Client: The target is glutathione transferase from Acorus calamus.

Target sequence: MKEKKLKFDKAQIEKSERDLINVLEVYEQRLSKNRFLAGEEFTLADLSHLPNSHYIINKTDRGYLFSDRKNVSRWWKEISNRPSWKKVLSSGGNSN

Starting nanobody: EVQLVESGGGLVQAGGSLRLSCVASGITVEEAVLAWYRQPPGNERDWVATIYYEGAEYADSVKGRFTVSRDNAKNTLYLQMNSLEPEDTATYYCWDVTNLIWGQGTLVTVSS

Predicted structure:
């Protein structure tokens, strides 16, 4: 039996938000020096973040965590505009 | 500069219908990933629907009642709301998922 969810435990939500803030601050610093997370080119390092970041930005009221950080915001705009990602979204691309 | 301007909100009786508009500038709605959110009075902003390049996705609470669409010639996103219920009362916002930009919101009040 899995812990389905404590998705409404307020303390759990606040902890997850703090963890996300810590990660995004690291990325903000890295992206201040690089176009993408691993350097000048889009790689698996960036690709792996598309589904989770999309969920946060698209289905929660936490998108401000990305928009408040100018380099993360620039990065997100660039990777989320990739035609391959838009096609995944359009096909209902989350596996059921 | 991306701007989103919502309109079409108002007072409507339960069971009624209303269509919201989100007029965009600085982007092309046809190529955008755009969402509708709503904020009930005194509550957090909740996701309602997202339109993608092809297709759309809806929150369970509005499936079958709400439809998102766009008019590319007018660069406008629509939210058609049918079978409205008092719990649909909220300020409705348009959100650009890529550019991370909100509109100003439009108030919908559903009375019993």
């Amino acid at each position: 039996m899995k812990e389905k969810k404590l998705k409404f435990d307020k303390a759990q939500i606040e902890k997850s938000e703090r963890d996300l803030i810590n990660v995004l601050e690291v990325y903000e610093q890295r992206l201040s020096k690089n176009r993408f997370l691993a350097g000048e080119e889009f790689t698996l390092a960036d690709l792996s973040h598309l589904p989770n970041s999309h969920y946060i930005i698209n289905k929660t009221d936490r998108g401000y965590l990305f928009s408040d950080r100018k380099n993360v915001s620039r990065w997100w705009k660039e990777i989320s505009n990739r035609p391959s990602w838009k096609k995944v979204l359009s096909s209902g691309g989350n596996s059921n | 500069e991306v701007q989103l301007v919502e309109s079409g909100g108002g007072l409507v009786q339960a069971g009624g219908s209303l269509r919201l508009s989100c007029v965009a500038s600085g982007i092309t709605v046809e190529e955008a990933v755009l969402a509708w959110y709503r904020q009930p009075p005194g509550n957090e902003r909740d996701w309602v629907a997202t339109i993608y390049y092809e297709g759309a996705e809806y929150a369970d609470s509005v499936k079958g009642r709400f439809t998102v669409s766009r008019d590319n010639a007018k660069n406008t996103l629509y939210l058609q709301m049918n079978s409205l219920e008092p719990e649909d009362t909220a300020t409705y916002y348009c959100w650009d998922v890529t550019n991370l930009i909100w509109g100003q919101g439009t108030l919908v009040t559903v009375s019993s």

Every structure and binding outcome here comes from computation, with nothing measured at the bench.

Where does the design with binder changes T50V, E54D and E57Q stand against our starting template?

Consultant: Far behind in predicted binding. In the template's CDR2 loop, T50 hydrogen-bonds to target N58, E54 bonds through its backbone to target S90, and E57 forms a salt bridge with target K59. The variant cannot be placed reliably on the target. Losing the hydroxyl or the charge pair could explain that, but the changes arrive together.

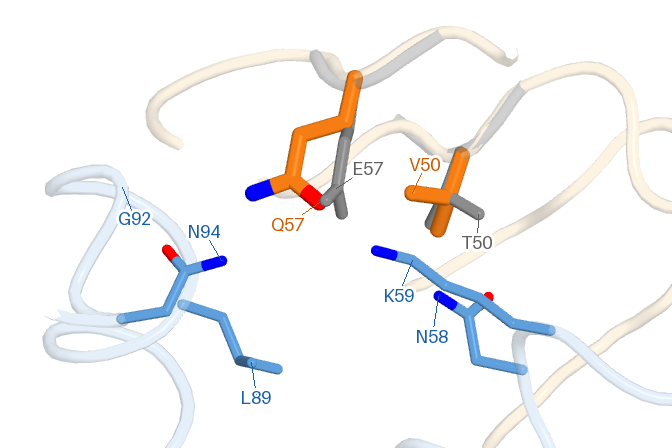
E57Q and T50V on the template's pose, with old side chains gray, new ones orange, and target N58, K59, L89, G92 and N94 blue. Each close-up shows one of several predicted models, with close polar atoms joined by dashes; the text goes by what most predictions agree on, which may be fewer bonds.

Client: Is Y53D enhancing, neutral or detrimental for affinity?

Consultant: Enhancing, by prediction, so this becomes the template. Y53 in CDR2 only grazes target K86 and S90, whereas D53 bonds through its backbone to target S90. The smaller residue may help the loop settle, though a backbone bond doesn't explain why aspartate in particular suits.

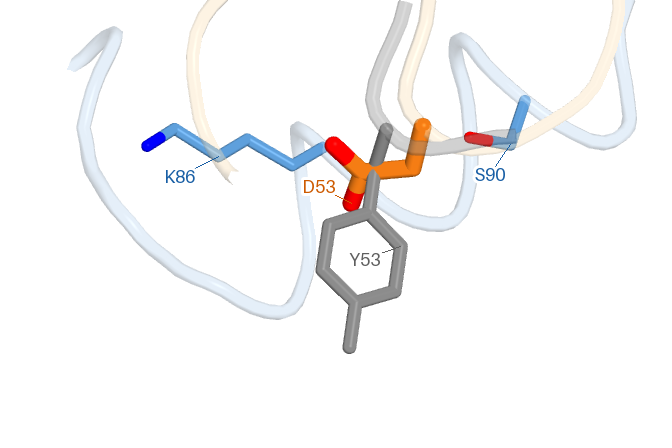
Y53D beside target K86 and S90.

Client: Does the design with A35T, T50N and Y52N outperform the template?

Consultant: No, it is predicted to underperform badly. All these positions face target N58: A35 in CDR1 brushes it, while T50 and Y52 hydrogen-bond to it. Y52 also rests against target L89. No dependable binding mode remains. Asparagine is polar too, but may lack the geometry these contacts need.

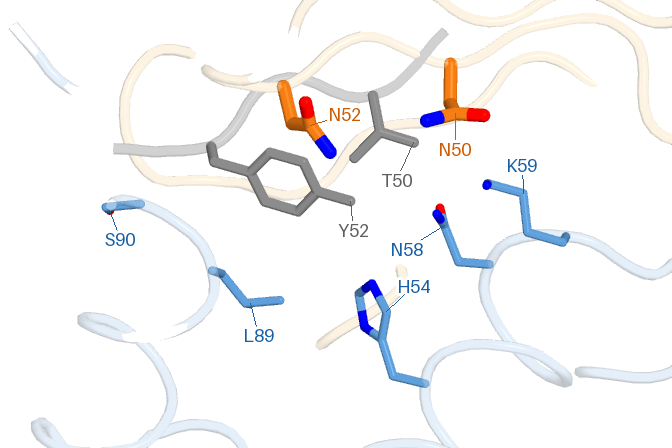
Y52N and T50N with target H54, N58, K59, L89 and S90.

Client: Do A35P, T98A and L100F impair binding?

Consultant: Yes, modelled binding is severely impaired, and the new contacts are uncertain. In the template's CDR3, T98 lies against target N81, and L100 nestles among target I57, F66, S67, S73 and W76. Phenylalanine may crowd that pocket, or proline may distort the binder's backbone near target N58.

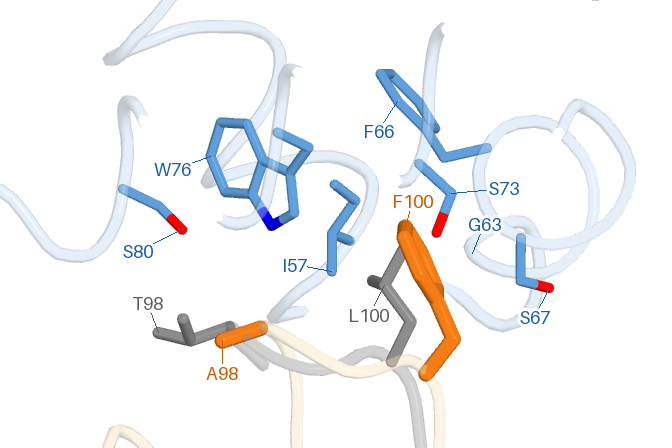
L100F and T98A on the template's pose, with target I57, G63, F66, S67, S73, W76 and S80.

Client: Give me a call on Y52F, T98Y and N99Y: keep, cut or indifferent?

Consultant: Cut; predicted binding worsens sharply, with no convincing complex. Y52F removes the hydroxyl that bonds to target N58. The tyrosines add bulk where T98 meets target N81 and N99 skims target K77. Any of these could be responsible.

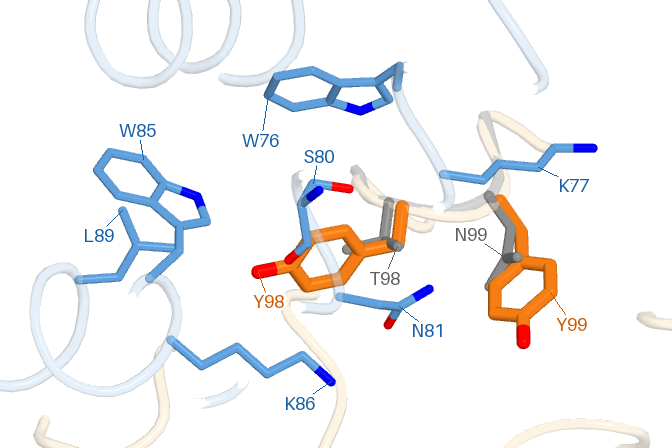
T98Y and N99Y on the template's pose, with target W76, K77, S80, N81, W85, K86 and L89.

Client: True or false: T50V alone would boost affinity.

Consultant: False; expected affinity falls steeply. T50 both touches and hydrogen-bonds to target N58. Valine is nearly the same size but has a methyl in place of the hydroxyl. That is enough to leave the binder without a reliable position, suggesting the hydrogen bond matters greatly.

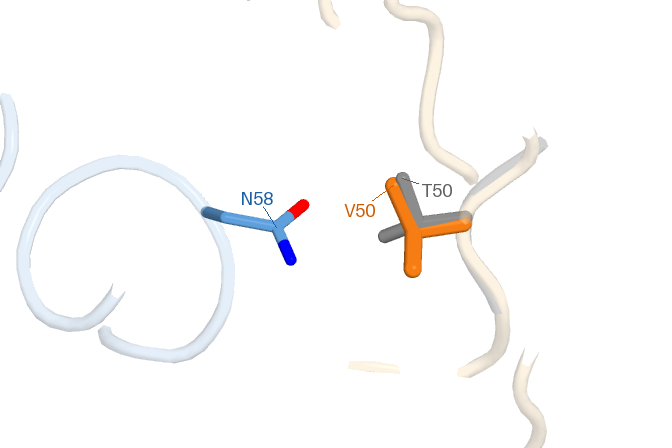
T50V on the template's pose, beside target N58.

Client: Where does Y52L stand relative to the template?

Consultant: Far behind, as computed. Tyrosine offers a hydroxyl to target N58 and a ring to target L89. Leucine is shorter and cannot make that hydrogen bond, and its placement is unresolved. Hydrophobicity alone seems insufficient here.

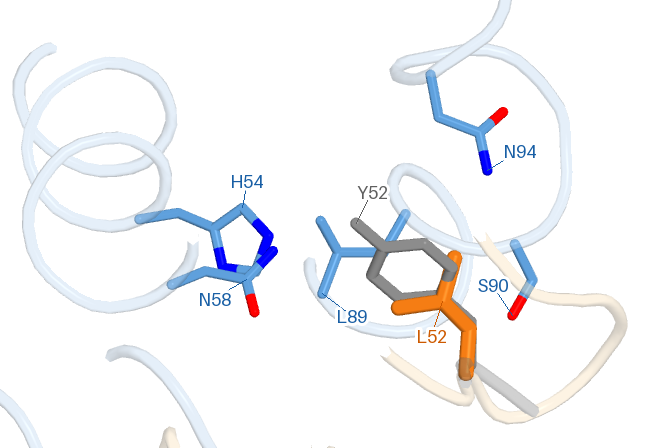
Y52L with target H54, N58, L89, S90 and N94.

Client: How would you classify the effect of V33F, Y52F and N99D?

Consultant: Strongly detrimental to predicted affinity, with no trustworthy arrangement. In the template, V33 in CDR1 lightly touches target H54 and L89, as N99 does target K77. Added bulk or charge could disturb those spots, but Y52F also removes the hydroxyl serving target N58, so the causes are entangled.

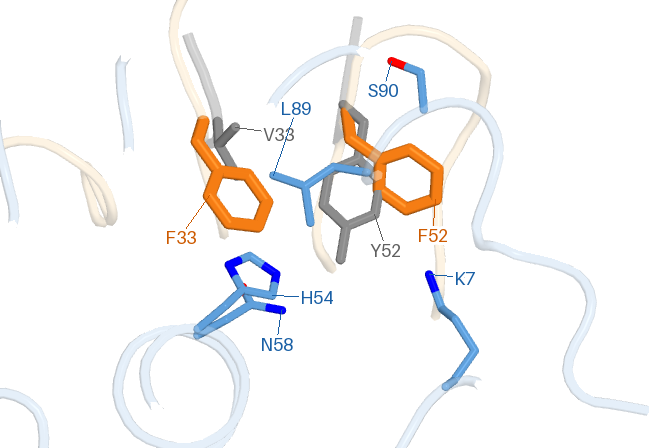
Y52F and V33F on the template's pose, with target K7, H54, N58, L89 and S90.

Client: Does E54T outperform the template?

Consultant: No, they are predicted to perform about alike, so the template keeps E54. Its backbone bond to target S90 gives way to a faint touch from threonine. Neither that bond nor the negative charge appears essential.

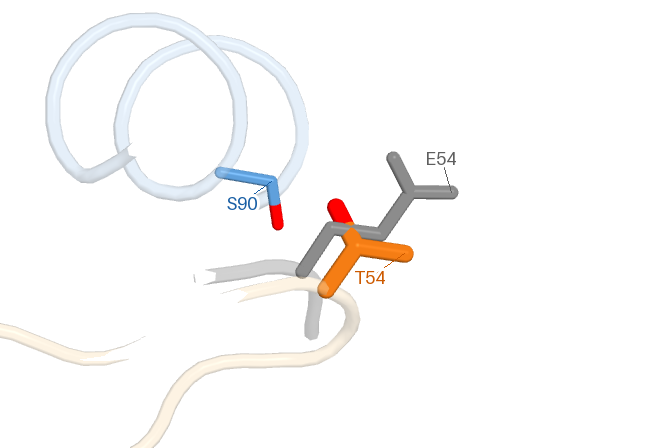
E54T beside target S90.

Client: Is binding impaired by D53I, V97L and L100K?

Consultant: Yes, heavily in the prediction, which settles on no clear complex. D53 bonds through its backbone to target S90; V97 in CDR3 does likewise to target W76 while leaning on target N58. Lysine would bring a charge into L100's largely hydrophobic pocket, a plausible cost that this design doesn't isolate.

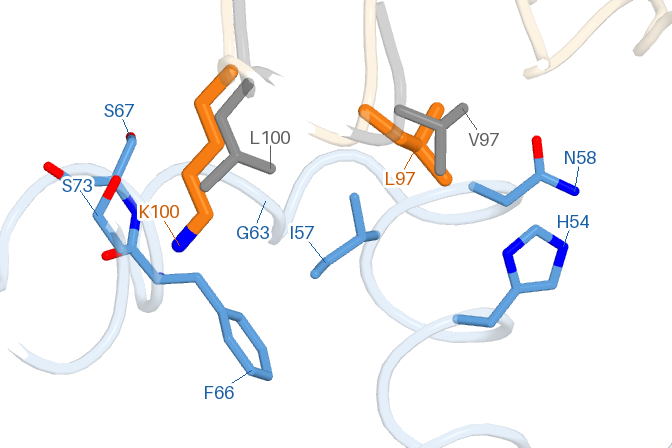
V97L and L100K on the template's pose, with target H54, I57, N58, G63, F66, S67 and S73.

Client: Keep, cut or indifferent on Y52F alone?

Consultant: Cut; computed binding is far worse. Phenylalanine retains the ring that meets target L89, yet the binder no longer docks convincingly. That points to the hydroxyl and its bond to target N58. This change could by itself account for the earlier losses in designs containing it, so their other changes remain unjudged.

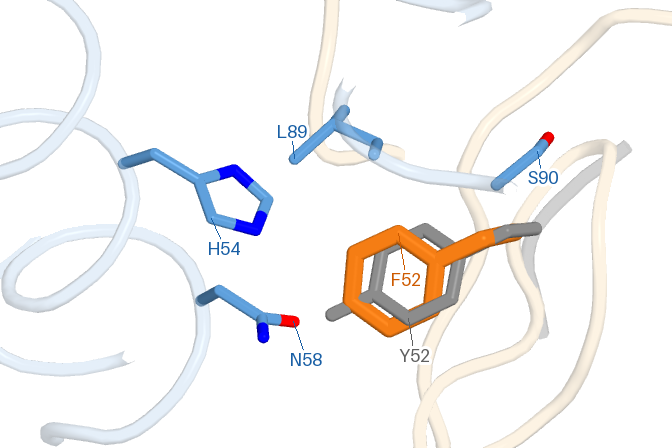
Y52F on the template's pose, with target H54, N58, L89 and S90.

Client: True or false: A35G, Y52F and D53S would raise affinity.

Consultant: False; predicted affinity drops a long way, leaving no dependable contacts. Smaller residues at binder position 35, near target N58, and position 53, near target S90, don't rescue Y52F. The missing tyrosine hydroxyl is the simplest explanation.

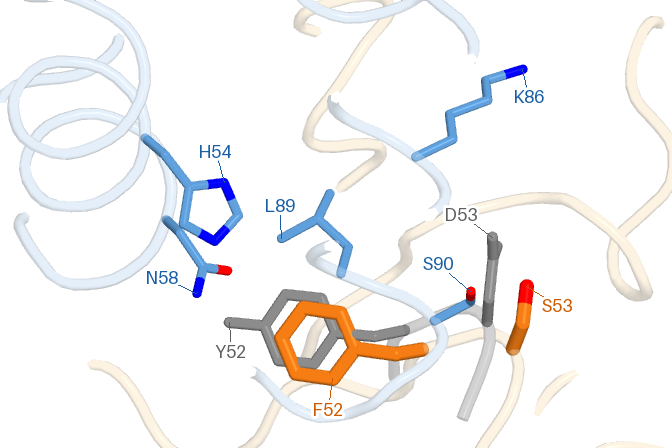
Y52F and D53S with target H54, N58, K86, L89 and S90.

Client: Where do Y52S, E54Y and V97I leave us against the template?

Consultant: Far behind in modelled binding, with the binder's position uncertain. Serine has a hydroxyl but probably cannot reach target N58 as Y52 does. The extra bulk of Y54 near target S90 and I97 near target N58 can't be assessed separately.

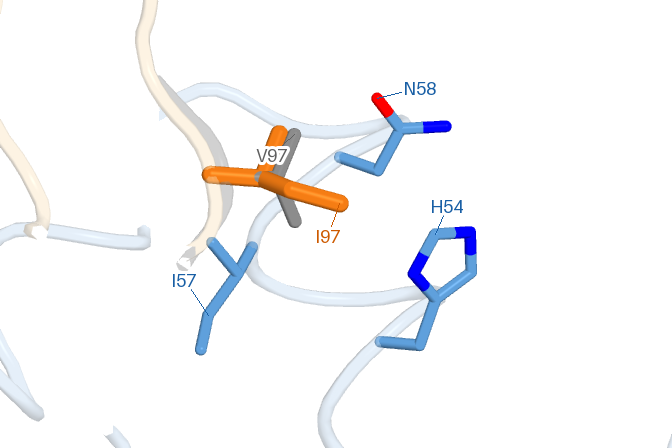
V97I with target H54, I57 and N58.

Client: Are Y52L, V97A and T98M together enhancing, neutral or detrimental?

Consultant: Very detrimental, the prediction says, and no clear fit emerges. Y52L is already damaging alone. Alanine may also thin V97's contact with target N58, while methionine puts a longer chain where T98 meets target N81.

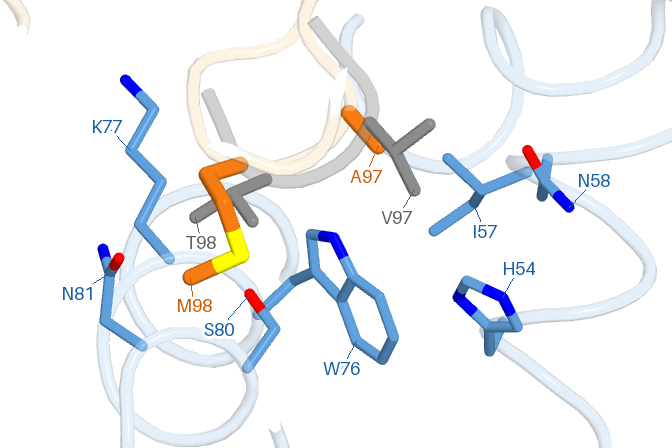
T98M and V97A on the template's pose, with target H54, I57, N58, W76, K77, S80 and N81.

Client: Does the design with V33Q, A56T and T98P outperform the template?

Consultant: Yes, it is predicted to bind better and becomes the template, retaining D53. V33 only skims target H54 and L89, but the longer, polar Q33 hydrogen-bonds to the backbone of target S80. P98 keeps the contact with target N81 and may stiffen CDR3. Binder position 56 has no steady contact before or after.

Elsewhere, framework E44 gains a salt bridge with target R62, and framework R45 gains a salt bridge and backbone bond with target D61. Binder E31 loses its backbone bond to target K86, and binder Y37 stops packing against target N58. The interface appears to shift, and no single change can claim the gain.

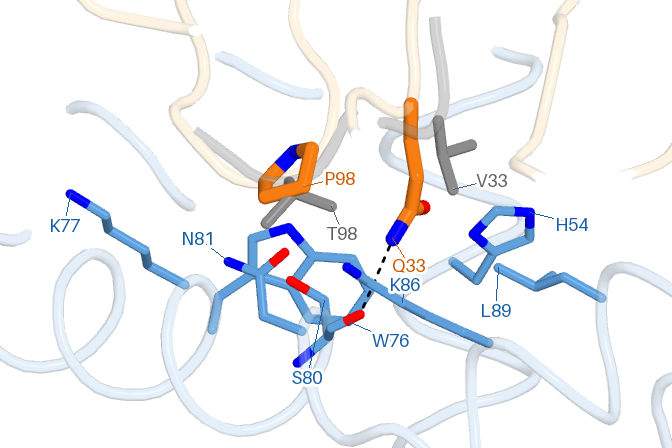
T98P and V33Q with target H54, W76, K77, S80, N81, K86 and L89.

Client: Do Q33V, Y52F and P98T impair binding?

Consultant: Yes, predicted binding suffers greatly, with no reliable placement. The reversions remove the glutamine reaching target S80 and the proline beside target N81. But Y52, bonded in this template to target H54 and N58, also loses its hydroxyl, so the reversions' own cost is unknown.

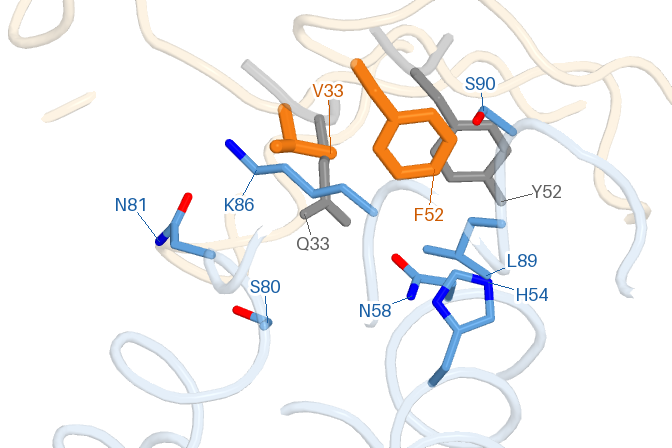
Y52F and Q33V with target H54, N58, S80, N81, K86, L89 and S90.

Client: What's your call on E30R, E54F and G55S?

Consultant: Keep; predicted binding improves, making this the template. E54 has only slight contact with target S90 by now, whereas F54 lies against it and bonds to it through the backbone. G55 has no steady contact, but S55 hydrogen-bonds to the backbone of target L89 and S90. Binder position 30 makes no lasting contact either way.

Binder E31 and D53 regain backbone bonds to target K86 and S90 respectively, while R45 loses its salt bridge with target D61. A closer CDR2 fit probably explains the gain, though the credit belongs to the set.

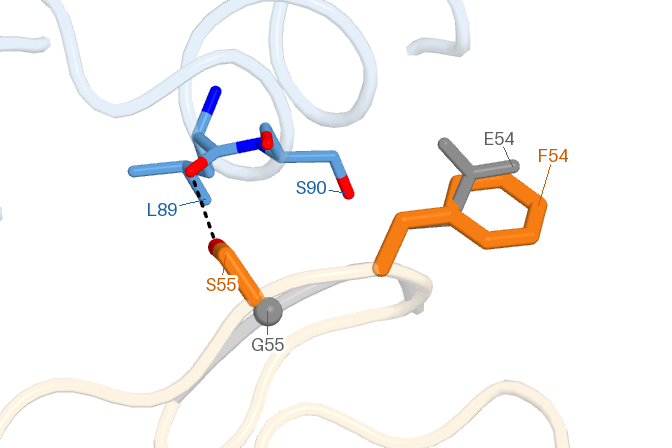
G55S and E54F beside target L89 and S90.

Client: True or false: Q33Y, S55Y and E57K would boost affinity.

Consultant: False; expected affinity plunges, and the complex is unresolved. Bulky rings replace Q33 and S55, which bond to the target backbone at S80 and at L89 and S90. E57K also turns the attraction to target K59 into likely repulsion. Each is a plausible cause.

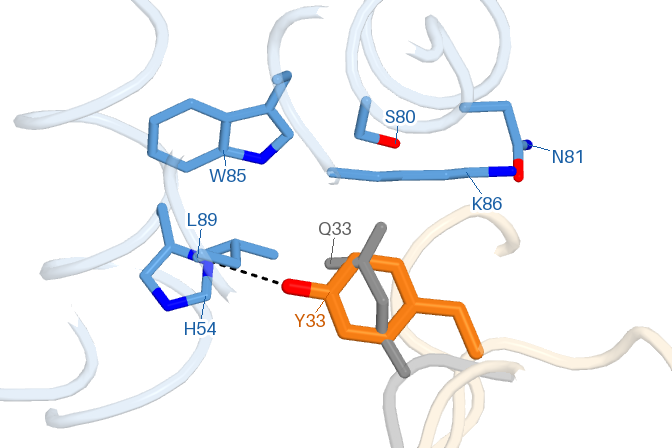
Q33Y with target H54, S80, N81, W85, K86 and L89.

Client: Where does the design with E31L, T50S and P98R stand?

Consultant: Far behind the template in predicted binding, with no credible docking. Serine keeps a hydroxyl for target N58 but lacks threonine's methyl, which may help it pack. Arginine adds bulk and charge beside target N81, and leucine removes a negative charge near target K86. The contacts don't reveal which matters most.

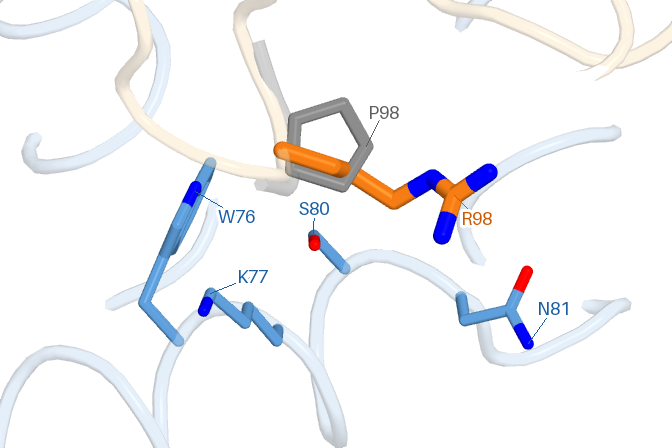
P98R with target W76, K77, S80 and N81.

Client: Which design is best overall?

Consultant: The one carrying E30R, V33Q, Y53D, E54F, G55S, A56T and T98P. It is predicted to bind far better than the start, with a confidently modelled interface.

Final sequence: EVQLVESGGGLVQAGGSLRLSCVASGITVREAQLAWYRQPPGNERDWVATIYDFSTEYADSVKGRFTVSRDNAKNTLYLQMNSLEPEDTATYYCWDVPNLIWGQGTLVTVSS

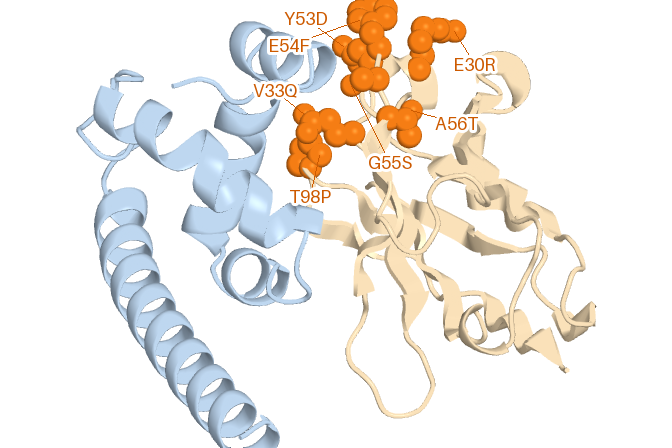
The whole final complex, target pale blue and binder pale orange, with side chains that differ from the start as orange spheres.

Client: What does this target want from a binder?

Consultant: The predictions most clearly favor well-placed hydroxyls around target N58: threonine at binder position 50 and tyrosine at 52, which also engages target H54 and L89. Aspartate at 53 helps on its own. As sets, they favor Q33 reaching the target backbone with P98 beside target N81, and F54 with a small, polar S55 at target S90.

Other support is inferred mainly from contacts. Binder L100 fills the largely hydrophobic pocket, W95 and V97 cover target I57 and N58, and framework Y37 and W47 bond to the nearby target backbone. Acidic E57 and E44 pair with target K59 and R62.

The predictions argue against removing the hydroxyl at binder position 50 or 52, even by a conservative change. Bulk or charge at 100, large rings at 33 or 55, and positive charge at 57 also look risky, though those appear only alongside other changes.